# Side-chain replacements in a minibinder against a bacterial protein-tyrosine-phosphatase

A leucine on a helix of the target was the most distinctive residue of the site, with side chains from two binder helices converging on it. The target was a protein-tyrosine-phosphatase from Pseudomonadota, and the designs were variants of a 92-residue minibinder. All structures and outcomes described here were predicted by computation, and none was measured.

Target sequence: MSTYSILLVCTDNLCRSPTAEEVLRQKAIQHGLTDQVRVASAATHDFNTGEPVDFHAQKHAMRRGYDLSGLRARLLHADDFERFDLILAMEESNLLLLRLSCPQKYHDKLHYFTQYCSDPASQDVPDPFYGQPQDFEHVLDVIEDGCEGVLIAVNEEIDHDD

Starting binder sequence: SNKLNEYLDRVEAAAPQKADQVAELREILREVAAVRENIPEYRGDPPVIKRNRDILYVVSIFARLFVDTHPQMKDEGEEFLRLIGEQIEKLQ

Predicted starting complex, target first:
């Protein structure tokens, strides 16, 4: 019985990817997949390693019941390509770095996060960092939608296995 | 610019297995250049500027890693990195 591991990747690991990490973790619990799914997040840029999640992201997430206060930014590691089964990029520059860094044999693990959204307005999850409160709420809507789609797909993958 | 493409020509010649990566880099660098030179509606558009800066940073990571494995191209790689750095500064 192996755990299905999912990595969320954004530029800074301060807003989008740590929010998606916790949202996905909580939705996995709701789907009864606590022991079958592991979730983590990482940054493509080494600017914020060790920093807590953005205060506004924490505030908006907490109002929906997601506690991000214990998460800390970390840089993507070369070992992550083997360690994770699914690696989801929040935006185009994130996927570019993943494709340039990832051994070819693991490229089928790399996808846009919004591929799992039901009706995405854009291929990218917008970065709310410099935005208004409604931008953080919009990003949370996108993340909740995408995380639900991820778990549906992962649950089918587990059930389909041989 | 022409100097950036000359470097990418050298990378492709030295490492033919990276041809797909080089093709991606050529296309994205052309898109970045178009925003700065020929499209006035990009004036003062922070999302496009941030995207281009993030892309150029990723390109600089590629170039640094390539030089580490191909030291015979160190001078060309350092000039490429200098040119990329200039473009990043112009976006600030």
């Amino acid at each position: 019985m192996s755990t299905y591991s999912i990595l969320l990747v954004c530029t800074d690991n301060l807003c989008r990817s740590p929010t998606a990490e916790e949202v996905l973790r909580q939705k996995a619990i709701q789907h009864g997949l606590t022991d079958q799914v592991r979730v983590a997040s990482a940054a493509t840029h080494d600017f914020n390693t060790g920093e807590p999640v953005d205060f506004h992201a924490q505030k908006h997430a907490m109002r929906r019941g997601y506690d991000l206060s214990g998460l800390r930014a970390r840089l993507l590691h070369a070992d992550d390509f083997e360690r994770f089964d699914l690696i989801l990029a929040m935006e185009e520059s994130n996927l570019l770095l993943l494709r340039l860094s990832c051994p070819q044999k693991y490229h089928d693990k790399l996808h846009y996060f919004t591929q799992y959204c039901s009706d995405p307005a854009s291929q990218d999850v917008p970065d709310p960092f410099y935005g208004q409160p409604q931008d953080f709420e919009h990003v949370l809507d996108v993340i909740e939608d995408g995380c639900e789609g991820v778990l549906i797909a992962v649950n089918e993958e587990i059930d389909h296995d041989d | 610019s022409n100097k950036l493409n000359e470097y990418l020509d050298r990378v492709e010649a030295a490492a033919p297995q990276k041809a797909d990566q080089v093709a991606e880099l050529r296309e994205i660098l052309r898109e970045v250049a178009a925003v700065r030179e020929n499209i006035p509606e990009y004036r003062g558009d922070p999302p496009v500027i941030k995207r281009n800066r993030d892309i150029l940073y990723v390109v600089s990571i590629f170039a640094r890693l390539f030089v580490d494995t191909h030291p015979q191209m160190k001078d060309e790689g350092e000039e490429f990195l200098r040119l990329i750095g200039e473009q990043i500064e112009k976006l600030q």

In the starting model, that leucine, target L100, lay against binder Q21 and L25 of helix 2 and F62 of helix 3. Binder I55, V58 and I61 together covered target L96 and L97, binder Y57 rested on target H45 and F47, and binder E24 formed a salt bridge with target R99. Each trial was built on the best design so far, called the current lead, and compared with it.

## Trial 1: E37R/D54E

Binder E37, in helix 2, had no lasting target contact, while D54, in helix 3, sat near the like-charged target E91. The double replacement ranked worse and could not be placed reliably on the target. A longer acid at position 54 may have increased repulsion, but its effect was not separated from that of E37R.

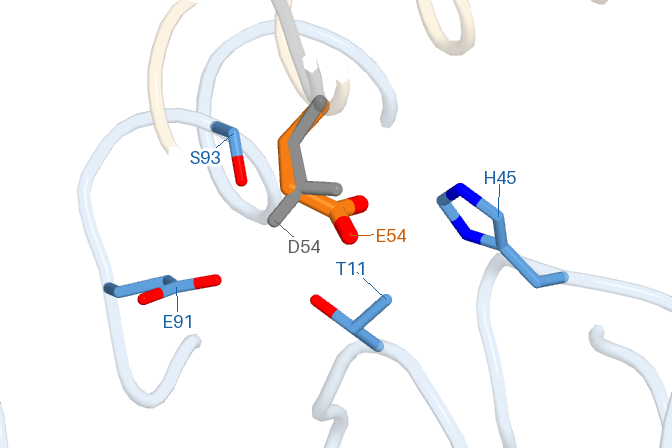
D54E beside target T11, H45, E91 and S93, with the old side chain gray, the new one orange and target residues blue. Here and below, any dashes link polar atoms that lie close in one sampled model; the discussion ignores those that don't recur across predictions.

## Trial 2: I28L/L81R

Binder I28, in helix 2, grazed target E92, and L81, in helix 4, had no consistent partner. Replacing both gave a large predicted gain, and the variant became the current lead.

R81 formed a salt bridge with target D46, and L28 lightly touched target L96 and L100. The binder also shifted: its K18 hydrogen-bonded to the backbone of target S101, its E24 met target L100, and its I61 met target T44. Binder D54 moved away from target E91, while binder R51 lost a salt bridge to target E92. The new charge pair and reduced repulsion plausibly contributed, although neither replacement was tested alone.

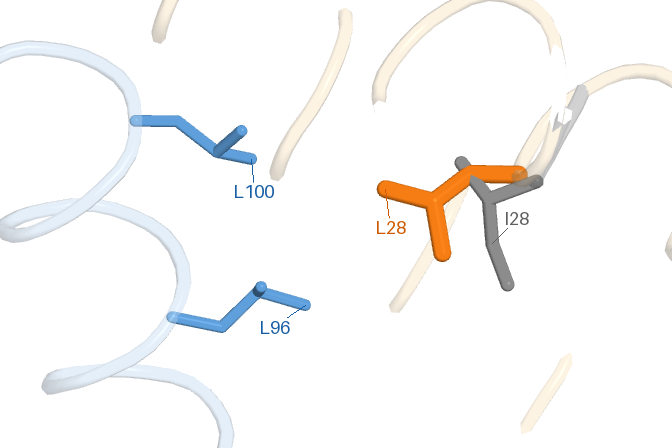
I28L near target L96 and L100, with the old binder laid onto the new pose.

## Trial 3: E24Y

Binder E24, in helix 2, paired with target R99 and leaned on target L100. With tyrosine there, the modelled interface deteriorated sharply. Y24 lay against target L96 and L100 and made no salt bridge. A bulky, rigid ring may have fitted poorly between the helices, so the lost charge pair need not have been the cause.

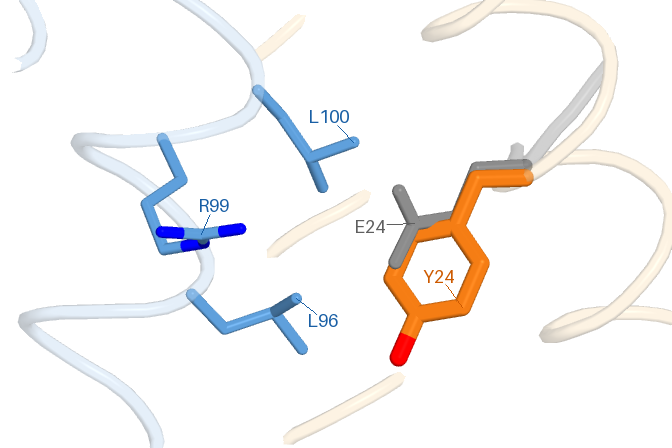
E24Y with target L96, R99 and L100.

## Trial 4: L28V/Y57R

Binder L28 skimmed target L96 and L100, while Y57, in helix 3, covered target H45 and F47. The result was a predicted loss. V28 contacted target L96, but R57 found no stable partner, and a shift in pose brought binder E31 near the like-charged target E92. Lost aromatic packing or the new repulsion could have been responsible.

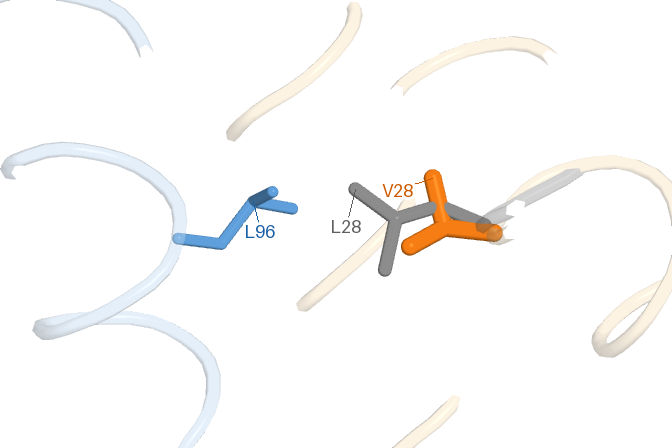
L28V beside target L96, with the old binder laid onto the new pose.

## Trial 5: E24D/R81H

Binder E24 and R81 formed salt bridges with target R99 and D46, respectively. This variant ranked far worse, and no dependable binding pose emerged. Aspartate has less reach than glutamate, and histidine is shorter than arginine and mostly neutral, so either pairing could have been disrupted.

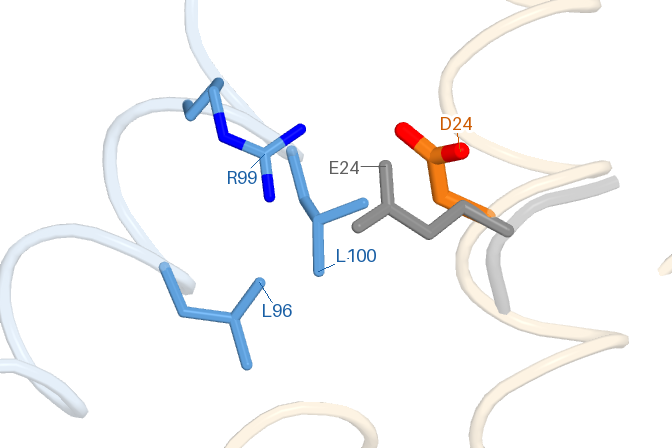
E24D with target L96, R99 and L100, the variant laid onto the earlier design's pose.

## Trial 6: D54N/I61F

In helix 3, binder D54 brushed target S93, and I61 sat among target T44, H45 and L97. Together the replacements were expected to hurt substantially. The binder's placement became uncertain. Phenylalanine may have been too large for the space between the target's loop and helix, though D54N could also have contributed.

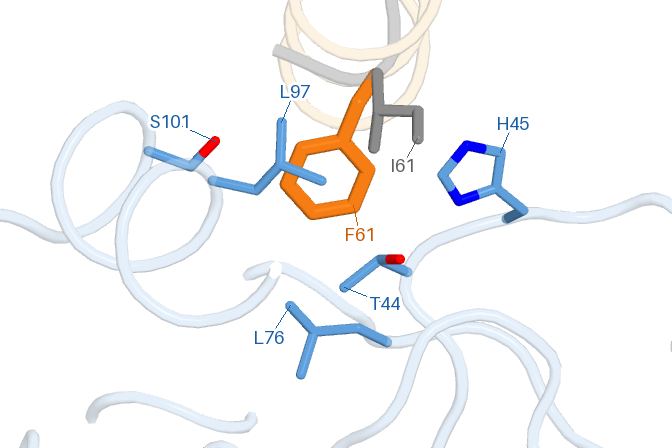
I61F among target T44, H45, L76, L97 and S101.

## Trial 7: F62H

Binder F62, in helix 3, rested on target L100 and S101. Histidine left the ranking essentially unchanged and was not carried forward. H62 kept the same partners, suggesting that a smaller, more polar ring could serve. Elsewhere, binder Q21 gained hydrogen bonds to the target backbone, while binder D68 lost its contacts with target H77 and A78.

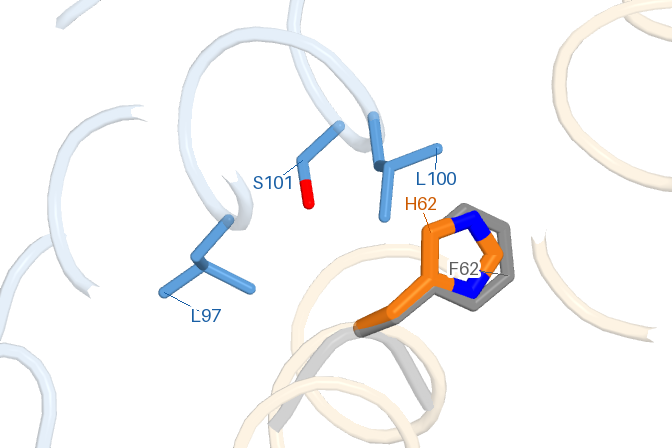
F62H with target L97, L100 and S101.

## Trial 8: K18M/R36I

Binder K18, in a loop, hydrogen-bonded to the backbone of target S101, whereas R36, in helix 2, had no persistent target contact. The modelled interface improved, making this variant the current lead.

M18 only brushed target L100 and S101, and I36 remained unengaged. Binder Q21 now hydrogen-bonded to the backbone of target R99, L100 and C102, while binder Y57 lost contact with target F47. Removing the lysine may have let Q21 settle against the end of the target helix. However, the same bonds had appeared with F62H without a net gain, and a contribution from R36I could not be excluded.

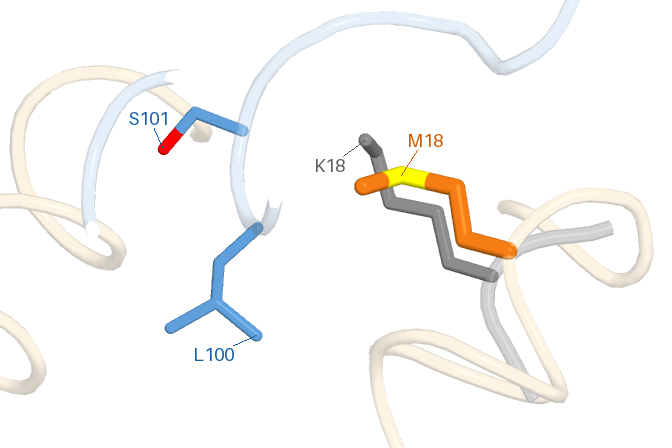
K18M near target L100 and S101.

## Trial 9: Y57H

In the current lead, binder Y57 lay against target H45. The histidine variant ranked about the same and was not retained. H57 made only slight contact with H45, which suggested that close packing there mattered little in this background.

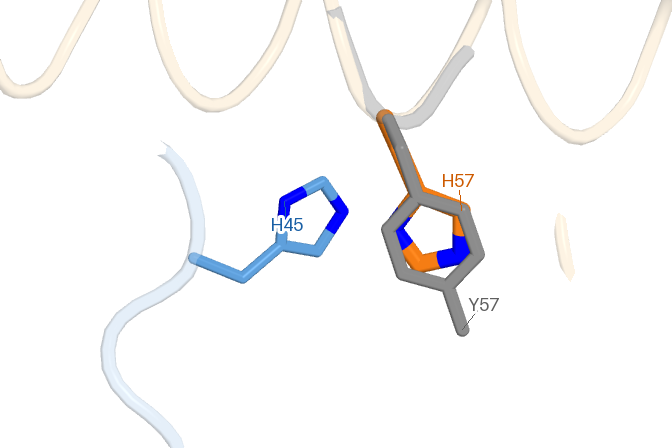
Y57H beside target H45.

## Trial 10: E24K/Y57H

The same replacement of binder Y57, next to target H45, was combined with a charge reversal at binder E24, which contacted target R99 and L100. There was no appreciable predicted gain or loss, and the current lead stayed. K24 lost the salt bridge but still rested on L100, H57 grazed H45, and binder L65 gained contact with target S101. The bridge to R99 therefore appeared dispensable here.

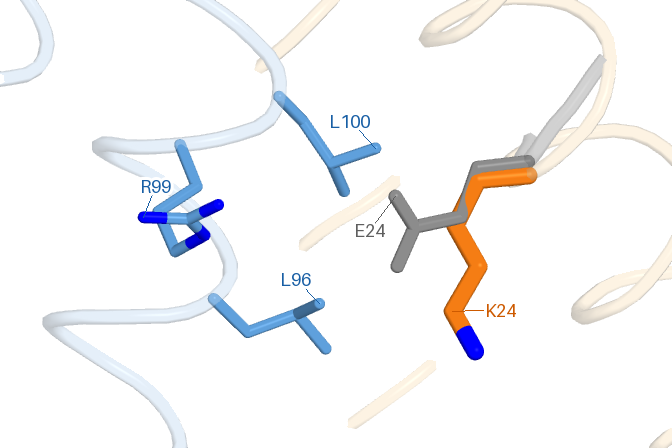
E24K with target L96, R99 and L100.

## Trial 11: E24D

Binder E24, the partner of target R99 and L100, was shortened by one carbon. The ranking held level, so glutamate was kept. D24 lost the bridge and scarcely reached L100, while binder L65 again met target S101. This tolerance pointed to R81H as the likelier cause of the loss in trial 5, although the current lead had changed in between.

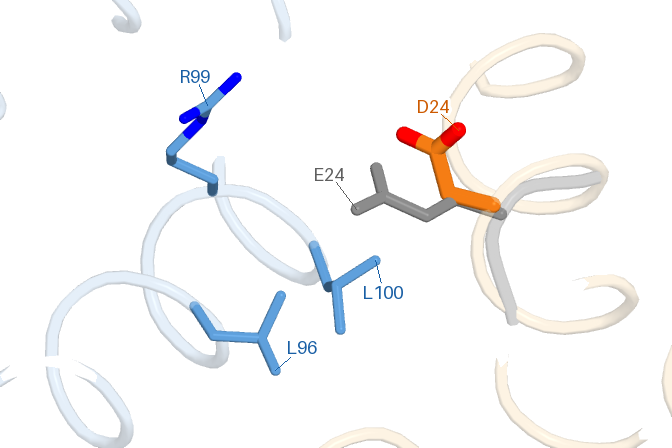
E24D beside target L96, R99 and L100.

## Trial 12: L25G/R64F

Binder L25, in helix 2, pressed against target L100. Binder R64, in helix 3, hydrogen-bonded to the backbone of target T44 and L76 and lay along target L75. A large predicted loss followed.

G25 hardly touched L100, F64 held no stable contact, and binder Q21 lost its bonds to target R99 and L100. Glycine removes a hydrophobic side chain and tends to destabilize helices, while a phenyl ring cannot donate arginine's hydrogen bonds. Either change could have explained the result.

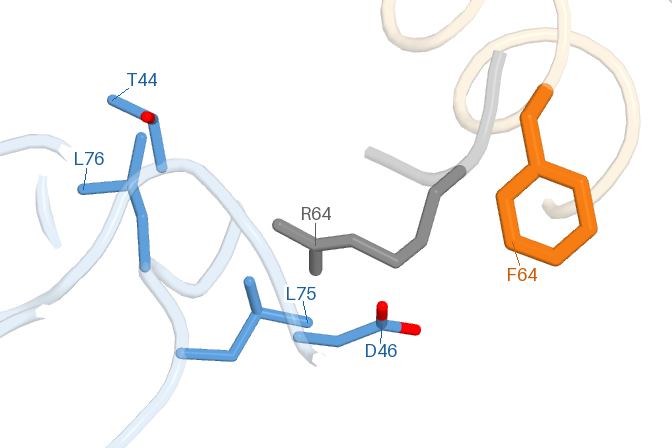
R64F with target T44, D46, L75 and L76.

## Trial 13: Q21Y/V58M

Binder Q21 bonded to the backbone of target R99, L100 and C102, and V58, in helix 3, fitted against target S93, L96 and L97. The pair ranked far worse, leaving no trustworthy pose to inspect. Both new side chains were larger, so crowding was a plausible cause, as was the loss of the glutamine's amide.

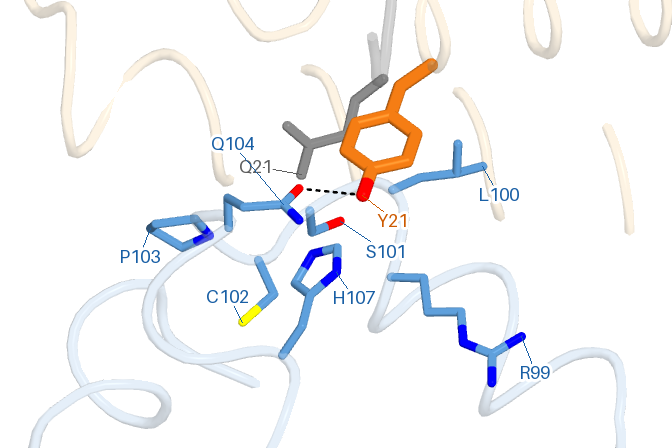
Q21Y with target R99, L100, S101, C102, P103, Q104 and H107.

## Trial 14: I61L

Binder I61 contacted target T44, H45 and L97. Its isomer leucine was expected neither to help nor to hurt, and the current lead stood. L61 kept those partners, binder L65 gained contact with target S101, and binder R64 lost its bond to target T44. The position seemed to tolerate different branching at equal size.

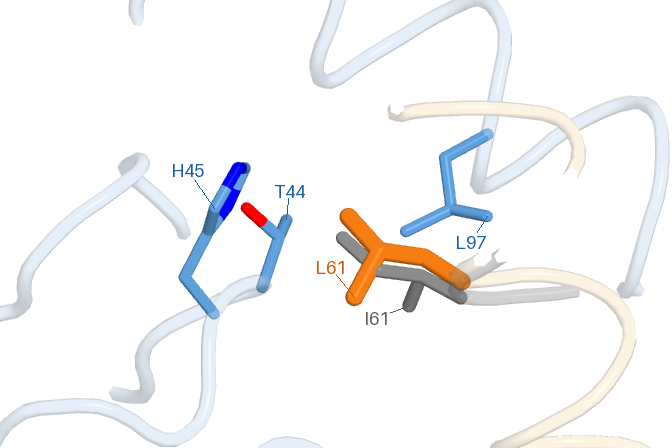
I61L among target T44, H45 and L97.

## Trial 15: F62M

Methionine replaced the ring of binder F62, which covered target L100 and S101. The modelled interface deteriorated. M62 made only glancing contact with target L97, L100 and S101, and binder V58 lost contact with target S93. Since histidine had been tolerated, a flat ring probably mattered more here than hydrophobicity alone.

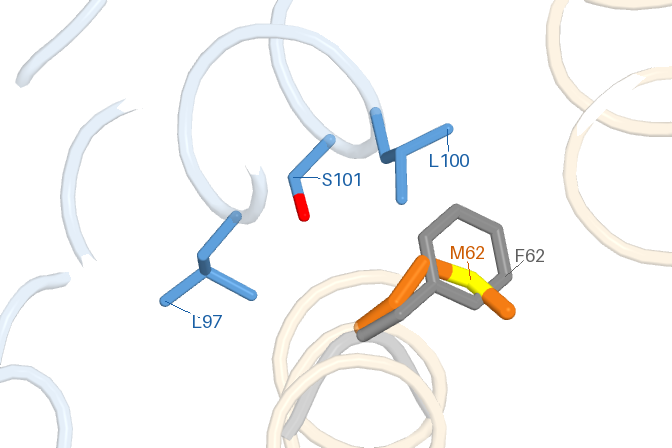
F62M with target L97, L100 and S101.

## Trial 16: M18E/F62L

Binder M18 and F62 both faced target L100 and S101, the former loosely and the latter closely. Their joint replacement produced a large predicted loss, and the binding pose was unresolved. Removing the ring may again have been costly, and a charge beside L100 may have added to the penalty, but the effects could not be separated.

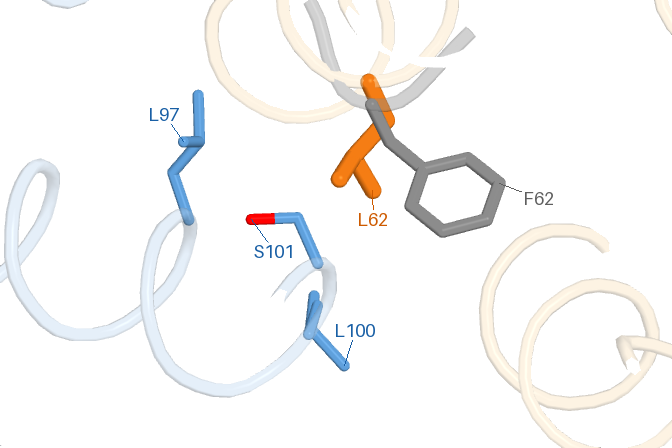
F62L beside target L97, L100 and S101.

## Trial 17: I61Q

A polar glutamine replaced binder I61, between target T44, H45 and L97. The variant ranked better and became the current lead.

Q61 preserved that packing and added a hydrogen bond to target D46. Binder Y57 regained target F47, binder R64 came against target D46, and binder Q21 exchanged its backbone bonds to target R99 and L100 for a bond to target Q104. Glutamine probably suited this boundary between a hydrophobic helix face and a polar loop, filling the space with its flexible chain while offering an amide to the acid.

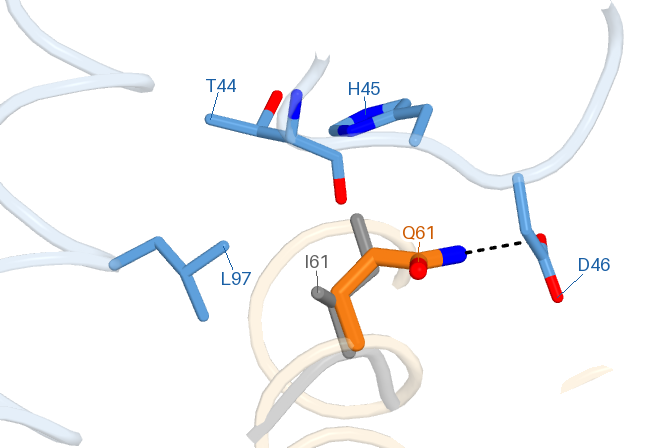
I61Q with target T44, H45, D46 and L97.

## The final design: K18M/I28L/R36I/I61Q/L81R

The best design overall combined the replacements from trials 2, 8 and 17. It ranked far better than the start, and its interface was predicted with confidence.

Final binder sequence: SNKLNEYLDRVEAAAPQMADQVAELRELLREVAAVIENIPEYRGDPPVIKRNRDILYVVSQFARLFVDTHPQMKDEGEEFRRLIGEQIEKLQ

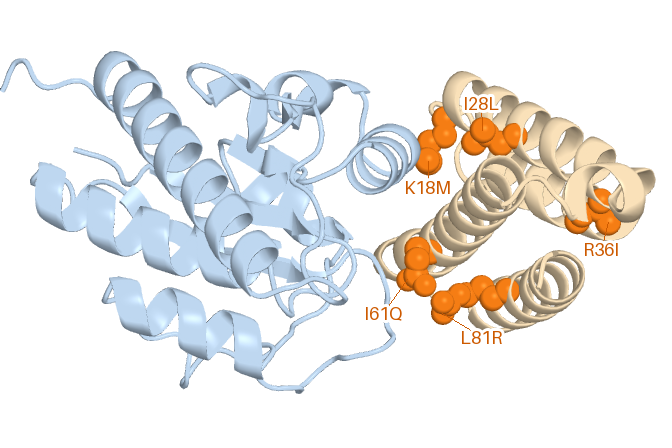
The final complex, with the target pale blue, the binder pale orange and side chains that differ from the start as orange spheres.

## What the predictions favored

The predictions favored a binder that covered target L96, L97 and L100 with aliphatic side chains, here L25, L28, V58 and L65, together with a flat ring at position 62. Polar contacts surrounded this patch. Target D46 was met by binder Q61 and R81, while binder Q21, R64 and D68 hydrogen-bonded to the backbone of target loops. Glutamine at 61 had the most direct support, since the other gains came from paired replacements.

Binder position 57 accepted tyrosine or histidine, and position 24 tolerated glutamate, aspartate or lysine in the later background. The predictions disfavored tyrosine at 24 and methionine at 62. With less certainty, because the replacements came in pairs, they also argued against bulkier residues at 21 and 58, phenylalanine at 61, glycine at 25, arginine at 57, and giving up the arginine at 64 or 81.